The target is a DUF2846 domain-containing protein from Azonexaceae.

Target sequence: MRSLLVAAAVLTVTGCANVPMGDPARSAEIKKFEPKSELAQIYVCRNSRTMGMGIRPDVELDGKQVAIIPRSTYLYQEVKPGTHTLVVKTLEHDSKMPFTIAAGEQKFFQTWISLGVLSGWGIIDEIDPKAGKECVTAGELLETAQR

Starting nanobody, numbered sequentially like the target: QVQLVESGGGLVQAGGSLRLSCAASGNISGAYTRGWYRQTPGSQRELVATIGYLGPGGAGNTNYVDSVKGRFTISGDNAKNTVYLQMSSLKPEDTAVYYCNLILLNLRSNRLYEYWGQGTQVTVSS

Folding the sequences together gives this model.
């Protein structure tokens, strides 16, 4: 009974206060930024700015949802080398970020909320690794959807 | 302190073209995104296009409102600290004051600083 309730709560958290968060011990390992020789690593980070703080974009990688990203959080994904597409989705806009990444390479992306027409737009940009590592280090790891 | 100055607005006939420029001055350091917004009287300022900054030689990711896709192009000249909006196939509904925006992330403080230009009028006559 207790394990079913814990599992259901973890799997179904979708509210403003209840976005699934990743394991802090895993976050500490990820924040070492150690390269992996056969895979590529991506980080998507949202800083602590309060503008648009009630807007929580969906993040998709190659057409599959990986997380909902509130402020002061990051997500981490290992991908095959090659071409991929990140999409940050909000009510009235999808911000698409195609990128190419090599084996052993790490890429960093920042997402933020811009003014839109009726609501804020989630925007995604690639940023340099120094800025990306600083954002990730200050953020909390999101639990990402498994395939 | 960053200052933004727009230029290139004016009166143009429908179907015509204009190129807006936004020159940034002052100390710019950190990661930043540039954008063009527009506003008509009685309406909220709305996003037109954004372009990110990926270092001195990098091209930034772009975003456009649907109503301008295929007609407007945002670009940057990082050596001149200038962002452009090339507007083509202009329509009367593009008539607005156009504002340049720069958002600068200070990663030490985890703060965004947002700067706006004074605006430049674009009027498209039928």
């Amino acid at each position: 009974m207790r394990s079913l309730l814990v599992a259901a709560a973890v799997l179904t958290v979708t509210g403003c206060a209840n976005v699934p968060m990743g394991d802090p011990a895993r976050s500490a390992e990820i924040k070492k930024f150690e390269p992996k020789s056969e895979l590529a690593q991506i980080y998507v980070c949202r800083n602590s700015r309060t503008m648009g703080m009630g807007i929580r974009p969906d993040v998709e990688l190659d057409g599959k949802q990986v997380a909902i990203i509130p402020r002061s959080t990051y997500l981490y994904q290992e991908v095959k080398p090659g071409t991929h597409t990140l999409v940050v989705k909000t009510l009235e806009h999808d911000s698409k970020m195609p990128f190419t990444i090599a084996a052993g390479e790490q890429k960093f992306f920042q997402t933020w909320i811009s003014l839109g027409v009726l609501s804020g737009w989630g925007i995604i940009d690639e940023i340099d690794p120094k800025a990306g590592k600083e954002c990730v280090t200050a953020g909390e790891l999101l639990e990402t959807a498994q395939r | 302190q960053v200052q933004l100055v727009e230029s290139g607005g004016g009166l143009v006939q429908a179907g015509g073209s204009l190129r807006l420029s936004c020159a940034a001055s002052g100390n710019i350091s950190g990661a930043y995104t540039r954008g063009w917004y527009r506003q008509t009287p009685g309406s909220q300022r709305e996003l037109v296009a954004t372009i990110g900054y990926l270092g001195p030689g990098g091209a930034g990711n772009t975003n456009y409102v649907d109503s301008v896709k295929g007609r407007f192009t945002i670009s940057g000249d990082n050596a001149k600290n200038t962002v452009y909006l090339q507007m083509s196939s202009l329509k009367p509904e593009d008539t607005a004051v156009y504002y340049c925006n720069l958002i600068l992330l200070n990663l030490r403080s985890n703060r965004l600083y947002e700067y706006w230009g004074q605006g430049t009028q674009v009027t498209v006559s039928s």

Every structure and outcome here is computed, and none rests on a binding measurement.

## Mutant 1

Is Ala31Met/Leu112Lys/Glu114Gln a good or bad idea for binding?

Result: A bad idea; predicted binding drops steeply, and no reliable pose emerges. In the starting design, our first incumbent, CDR1's Ala31 touches target Ile127, while CDR3's Leu112 packs against target Arg49 and Glu114 forms a salt bridge with it. Removing that negative charge and adding a positive one nearby plausibly repels the arginine.

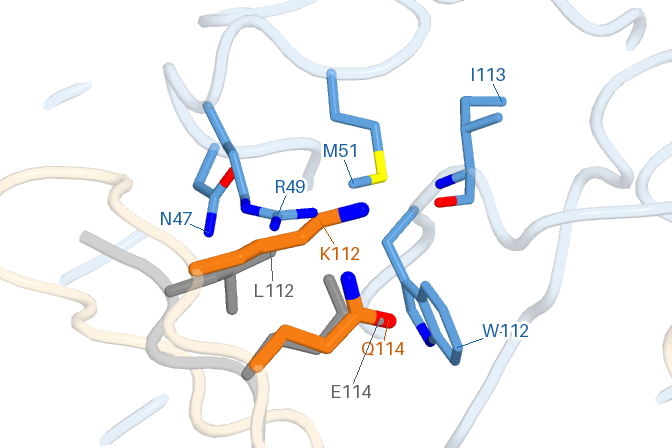
Leu112Lys/Glu114Gln, overlaid on the earlier pose near target Arg49 and Trp112, with old side chains gray, new ones orange and target residues blue. Here and below, any dashes link polar atoms that lie close in one sampled model; the text follows the consensus of the predictions, so the two can differ.

## Mutant 2

After Thr33Trp/Leu105Arg/Leu112Gln, does the binder attach better?

Result: No, it is predicted to attach far less well, with no trustworthy pose. CDR1's Thr33 normally rests on target Trp112 and hydrogen-bonds to target Asp125, where tryptophan may be too bulky. But the mutant also replaces Leu105, which grazes target Gln110, and Leu112, so the blame cannot be assigned.

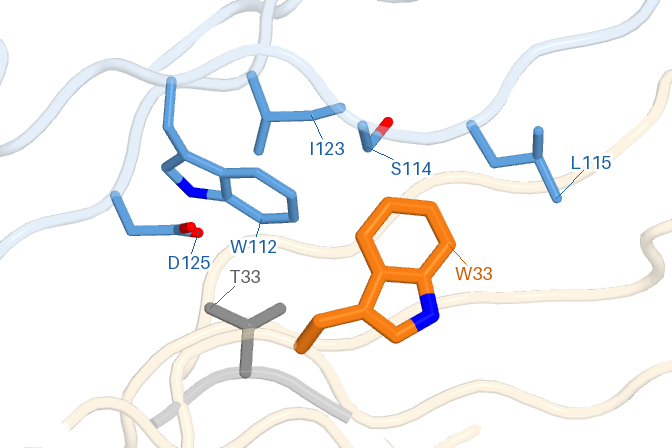
Thr33Trp with target Trp112, Ile123 and Asp125.

## Mutant 3

Could Arg111Thr give the binder a tighter hold?

Result: No, the predicted hold stays similar. Neither side chain at this CDR3 position keeps steady contact with the target, which probably explains the indifference. The incumbent stays.

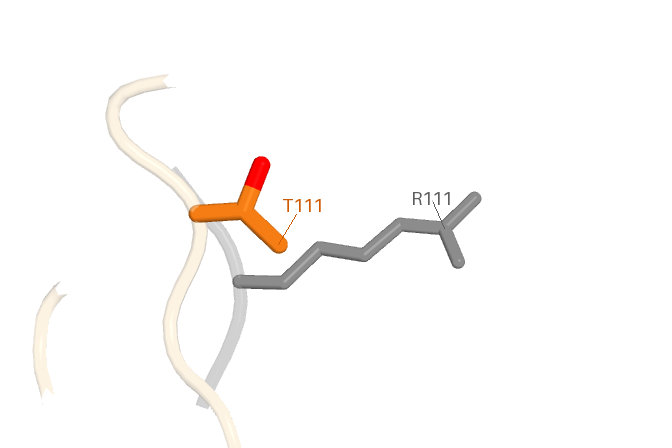
Arg111Thr, with no target residue close enough to draw.

## Mutant 4

Could Gly52Ala/Leu107Phe/Glu114Ala cost the binder some grip?

Result: Yes, the predicted grip loosens greatly, and the pose becomes uncertain. Alanine at 114 cannot make the salt bridge to target Arg49. The other mutations add bulk where CDR2's Gly52 brushes target Asp125 and CDR3's Leu107 meets target Ala131, so crowding could contribute.

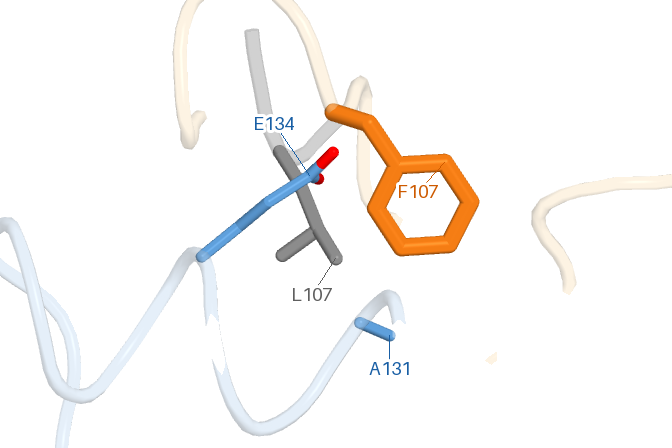
Leu107Phe, overlaid on the earlier pose beside target Ala131 and Glu134.

## Mutant 5

Is Leu107His a good or bad idea?

Result: Neither, really; predicted binding holds steady. Histidine trades leucine's packing on target Ala131 for a faint touch of Lys130, and binder Leu54 loses target Glu126. Leucine's contact here seems dispensable, but the incumbent stays.

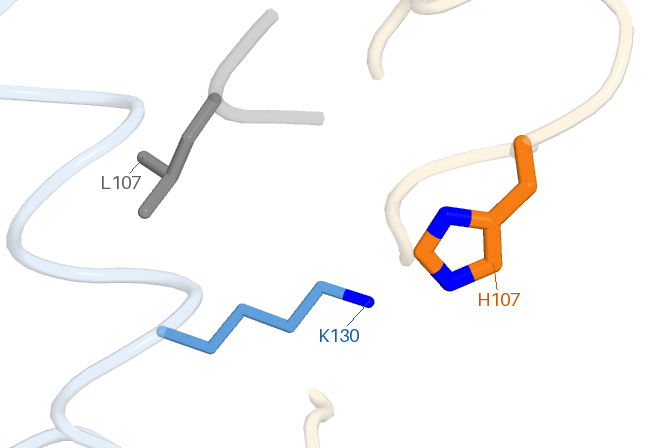
Leu107His near target Lys130, with the old binder overlaid on the new pose.

## Mutant 6

Does Gly52Ser/Leu105Met/Leu107Asn make the binder attach better?

Result: No, predicted attachment is much weaker, and no dependable pose is found. The original residues have only modest contacts, with target Asp125, Gln110 and Ala131 respectively, which hardly explain the drop. As in mutant 4, Gly52 acquires a side chain; perhaps there is no room for one.

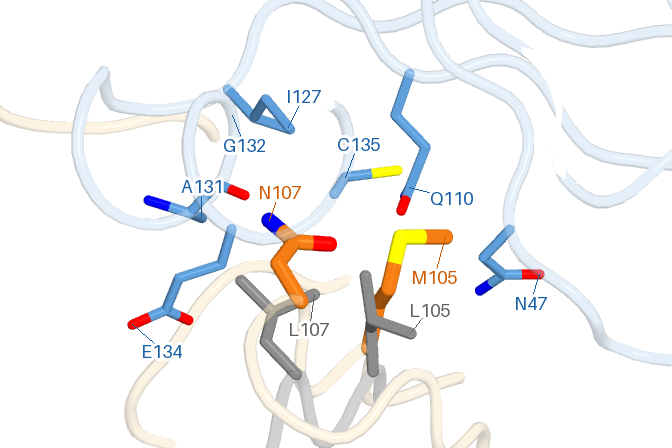
Leu107Asn/Leu105Met, overlaid on the earlier pose near target Gln110, Ala131 and Glu134.

## Mutant 7

Could Leu107Gln/Arg111Thr/Leu112Ser tighten the hold?

Result: Yes, the predicted hold is far tighter, and this becomes the incumbent. Where leucine packed on target Ala131, Gln107 hydrogen-bonds to target Gln110 and lies against the helix at Glu134 and Cys135. Ser112 replaces packing on target Arg49 with a hydrogen bond, while Thr111 still has no steady partner.

Elsewhere, binder Leu105 settles on target Gln110 and Trp112, and the backbone of binder Asn106 bonds to target Asn47, although Thr33 loses its bond to target Asp125. Polar side chains seem to suit these polar neighbours, but neither Gln107 nor Ser112 is tested alone.

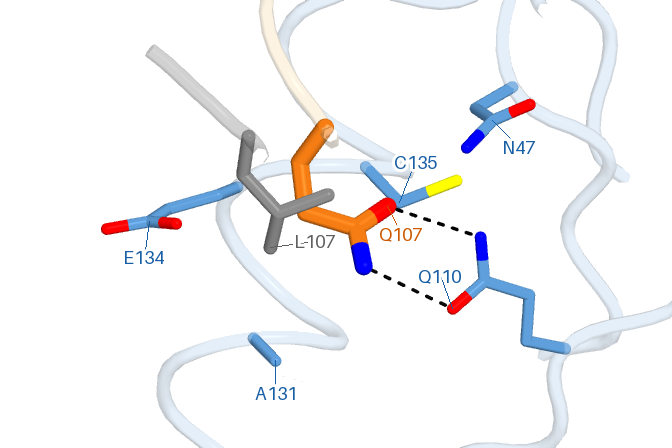
Leu107Gln near target Gln110, Glu134 and Cys135, with the old binder overlaid on the new pose.

## Mutant 8

Could Thr33Ile/Gly52Asp/Ile103Phe weaken the grip?

Result: Yes, the predicted grip is much looser, with no convincing pose. Thr33 and CDR3's Ile103 both sit on target Trp112, and larger replacements may crowd it. Asp52 would also put a negative charge near target Asp125, inviting repulsion.

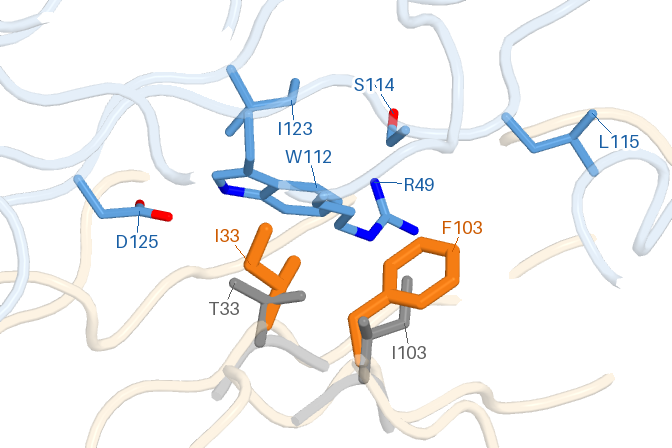
Ile103Phe/Thr33Ile, overlaid on the earlier pose around target Trp112 and Asp125.

## Mutant 9

Good idea or bad: Leu54Val/Ser112Phe/Glu114Ser?

Result: Bad; predicted affinity falls sharply, and the binder cannot be placed reliably. Phe112 cannot offer serine's hydrogen bond to target Arg49, and Ser114 cannot form the salt bridge. Shortening CDR2's Leu54 may also cost its packing on target Glu126.

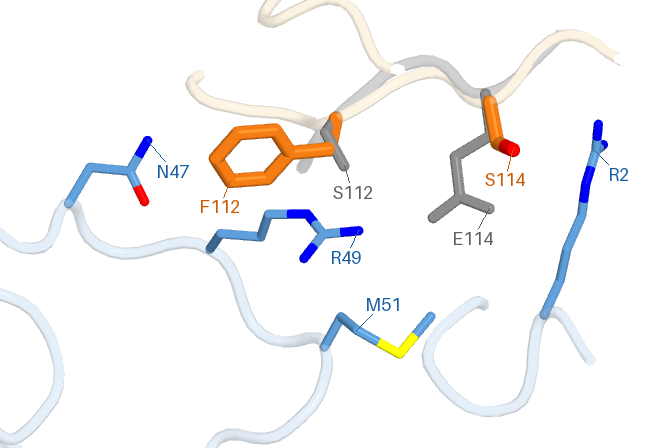
Ser112Phe/Glu114Ser, overlaid on the earlier pose near target Asn47 and Arg49.

## Mutant 10

With Ile103His/Asn106Gln/Glu114Trp, is attachment any better?

Result: No, it is predicted to be far worse. His103 still rests on target Trp112, but Gln106 loses the backbone bond to target Asn47. Trp114 packs against target Arg49 and Trp112 in place of the salt bridge, while binder Leu105 loses its packing and Gln107 leaves target Cys135. Added aromatic contact apparently does not repay these losses.

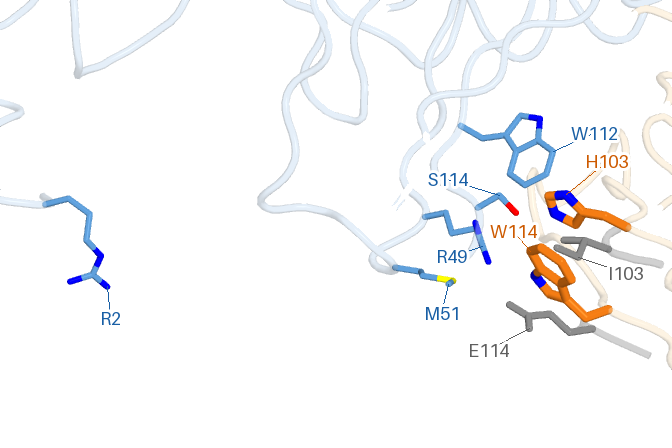
Glu114Trp/Ile103His with target Arg49 and Trp112.

## Mutant 11

Could Thr33Asn give a tighter hold?

Result: Yes, the predicted hold is tighter, making this the incumbent. Asparagine keeps the packing on target Trp112 and restores the hydrogen bond to target Asp125 lost in mutant 7. This mutation stands alone, so it earns the credit; its amide probably reaches the carboxylate more easily than threonine's hydroxyl.

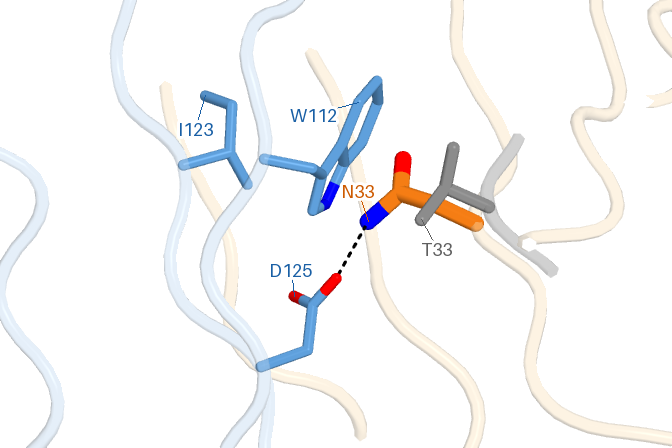
Thr33Asn with target Trp112, Ile123 and Asp125.

## Mutant 12

Could Ala31Ile/Gln107Leu/Asn110Gly cost some grip?

Result: Yes, the predicted grip loosens considerably. Ile31 gives up target Ile127 and only grazes target Gln110. Leu107 packs on target Gln110 and Ala131 but cannot make glutamine's hydrogen bond. CDR3's Asn110 had packed on target Ser48 and made backbone bonds to that loop, which glycine merely skims. Despite new contacts elsewhere, binder Asn33 also loses its bond to target Asp125.

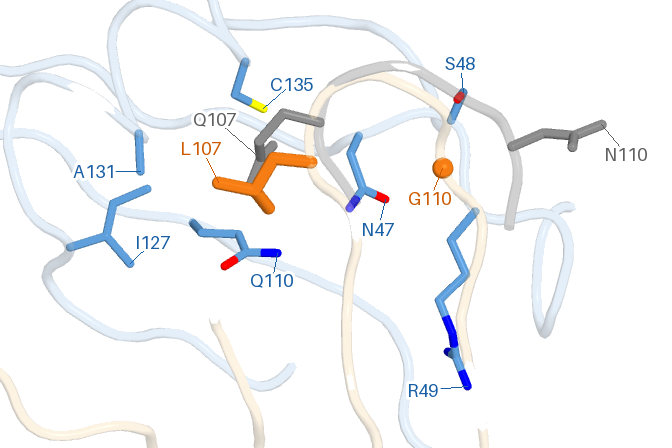
Gln107Leu/Asn110Gly with target Ser48, Gln110 and Ala131.

## Mutant 13

Is Ile103Val/Leu105Ala/Glu114Asp good or bad for binding?

Result: Good; predicted affinity rises, and we have a new incumbent. All three side chains shrink. Val103 keeps target Trp112 and Asp114 keeps the salt bridge to target Arg49, while Ala105 gives up leucine's packing on target Gln110 and Trp112. Binder Gln107 gains packing on target Ala131, and Ser112 on Arg49. Perhaps a slimmer CDR3 seats more closely, though no single mutation can be credited.

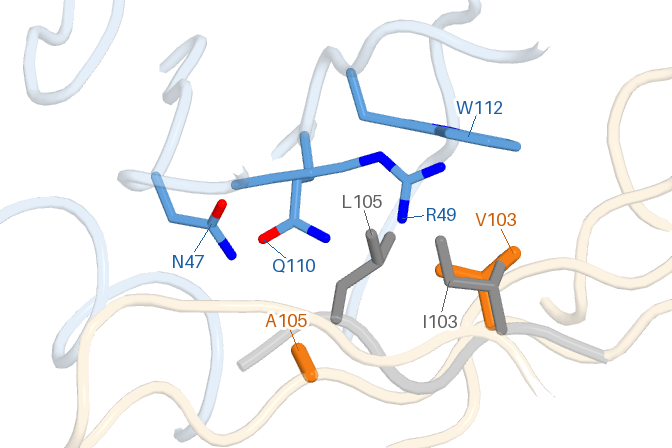
Leu105Ala/Ile103Val with target Asn47, Gln110 and Trp112.

## Mutant 14

After Thr50Tyr/Gln107Ile/Asp114Glu, does the binder attach better?

Result: No, predicted attachment is much poorer. CDR2's Thr50 scarcely reaches target Ile123, whereas tyrosine packs on Ile123 and Trp121 and bonds to the Ile124 backbone. Glu114 preserves the salt bridge. However, Ile107 forfeits glutamine's hydrogen bonds to target Asn47 and Gln110, and binder Asn33 lets go of target Asp125. These losses may outweigh the new contacts.

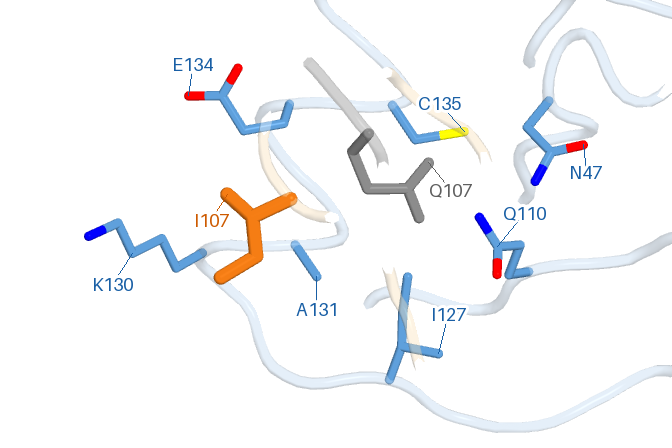
Gln107Ile with target Asn47, Gln110, Ala131 and Glu134.

## Mutant 15

Could Tyr32Thr/Asn110Lys/Asp114Glu tighten the hold?

Result: No, the predicted hold is far looser. CDR1's Tyr32 covers target Gln110 and Trp112, but threonine reaches only Gln110. Binder Asn110 packs on target Asn47 and Ala138 and pairs backbones with Ser48; lysine exchanges all this for a backbone bond to target Arg71. Glu114 keeps the salt bridge and served in earlier incumbents, so the other two mutations are likelier causes.

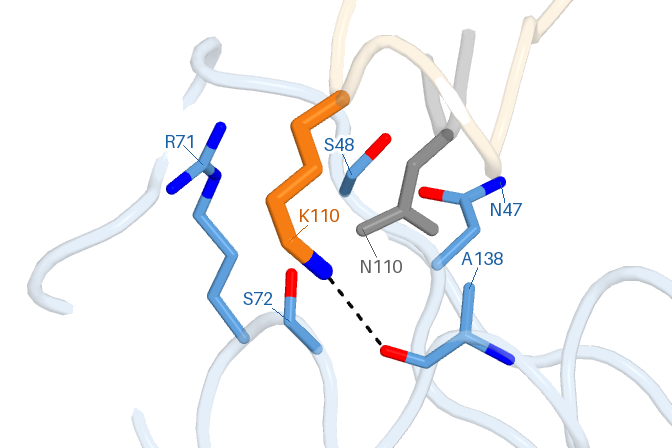
Asn110Lys with target Asn47, Ser48, Arg71 and Ala138.

## Mutant 16

Could Asn110His cost the binder any grip?

Result: No, the predicted grip stays about as before. Histidine keeps asparagine's contacts, adds packing on target Ser72 and Cys135, and hydrogen-bonds to Ser48 and the Cys135 backbone. Binder Ser112, meanwhile, loses a bond to target Asn47. More contacts need not improve a design, and the incumbent stays.

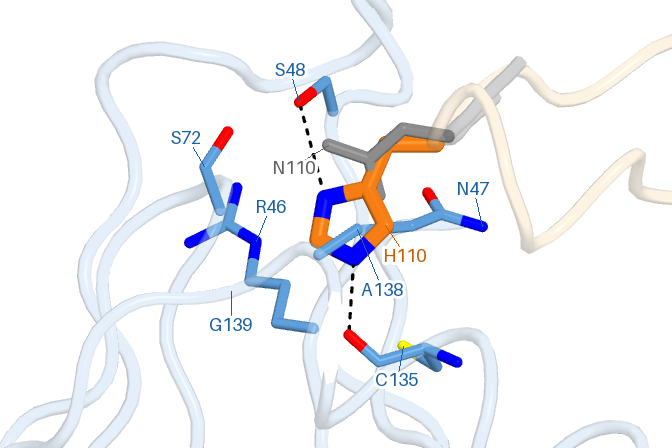
Asn110His with target Asn47, Ser48, Ser72, Cys135 and Ala138.

## What does this target want?

The best design is mutant 13, predicted to bind far better than the start and with a confidently modelled interface. It carries Thr33Asn/Ile103Val/Leu105Ala/Leu107Gln/Arg111Thr/Leu112Ser/Glu114Asp.

Final sequence: QVQLVESGGGLVQAGGSLRLSCAASGNISGAYNRGWYRQTPGSQRELVATIGYLGPGGAGNTNYVDSVKGRFTISGDNAKNTVYLQMSSLKPEDTAVYYCNLVLANQRSNTSYDYWGQGTQVTVSS

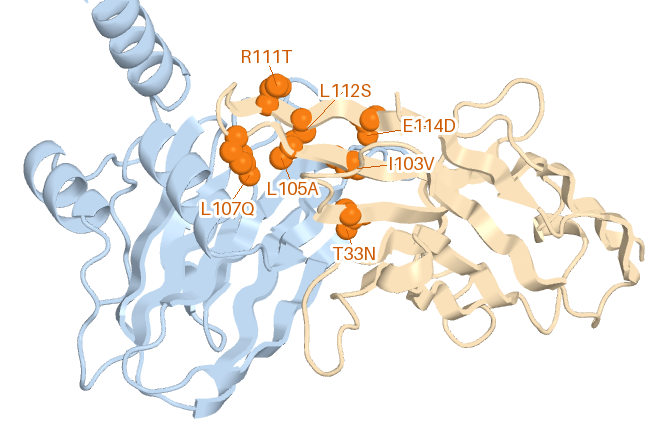
The final complex, with the target pale blue, the binder pale orange and side chains that differ from the start as orange spheres.

The predictions favor compact, mostly polar side chains on the binder. The clearest case is Asn33, which rests on target Trp112 and bonds to Asp125, with binder Tyr32 and Val103 also covering that tryptophan. Combined mutations point to glutamine at 107 for target Asn47, Gln110 and the nearby helix, and to a small residue at 105. They also favor serine at 112 and an acid at 114 beside target Arg49. Binder position 110 takes asparagine or histidine, both pairing backbones with target Ser48, while 111 seems to matter little.

The framework contributes too, though its contacts go untested. Binder Tyr37, Leu47 and Val65 pack around target Leu115 and Trp121, while binder Asn61 and Asn63 hydrogen-bond to the target's strands.

On evidence from combined mutations only, the predictions argue against removing the acid at 114, replacing Gly52, adding bulk at 33 or 103, and trading Gln107 for a hydrophobic residue.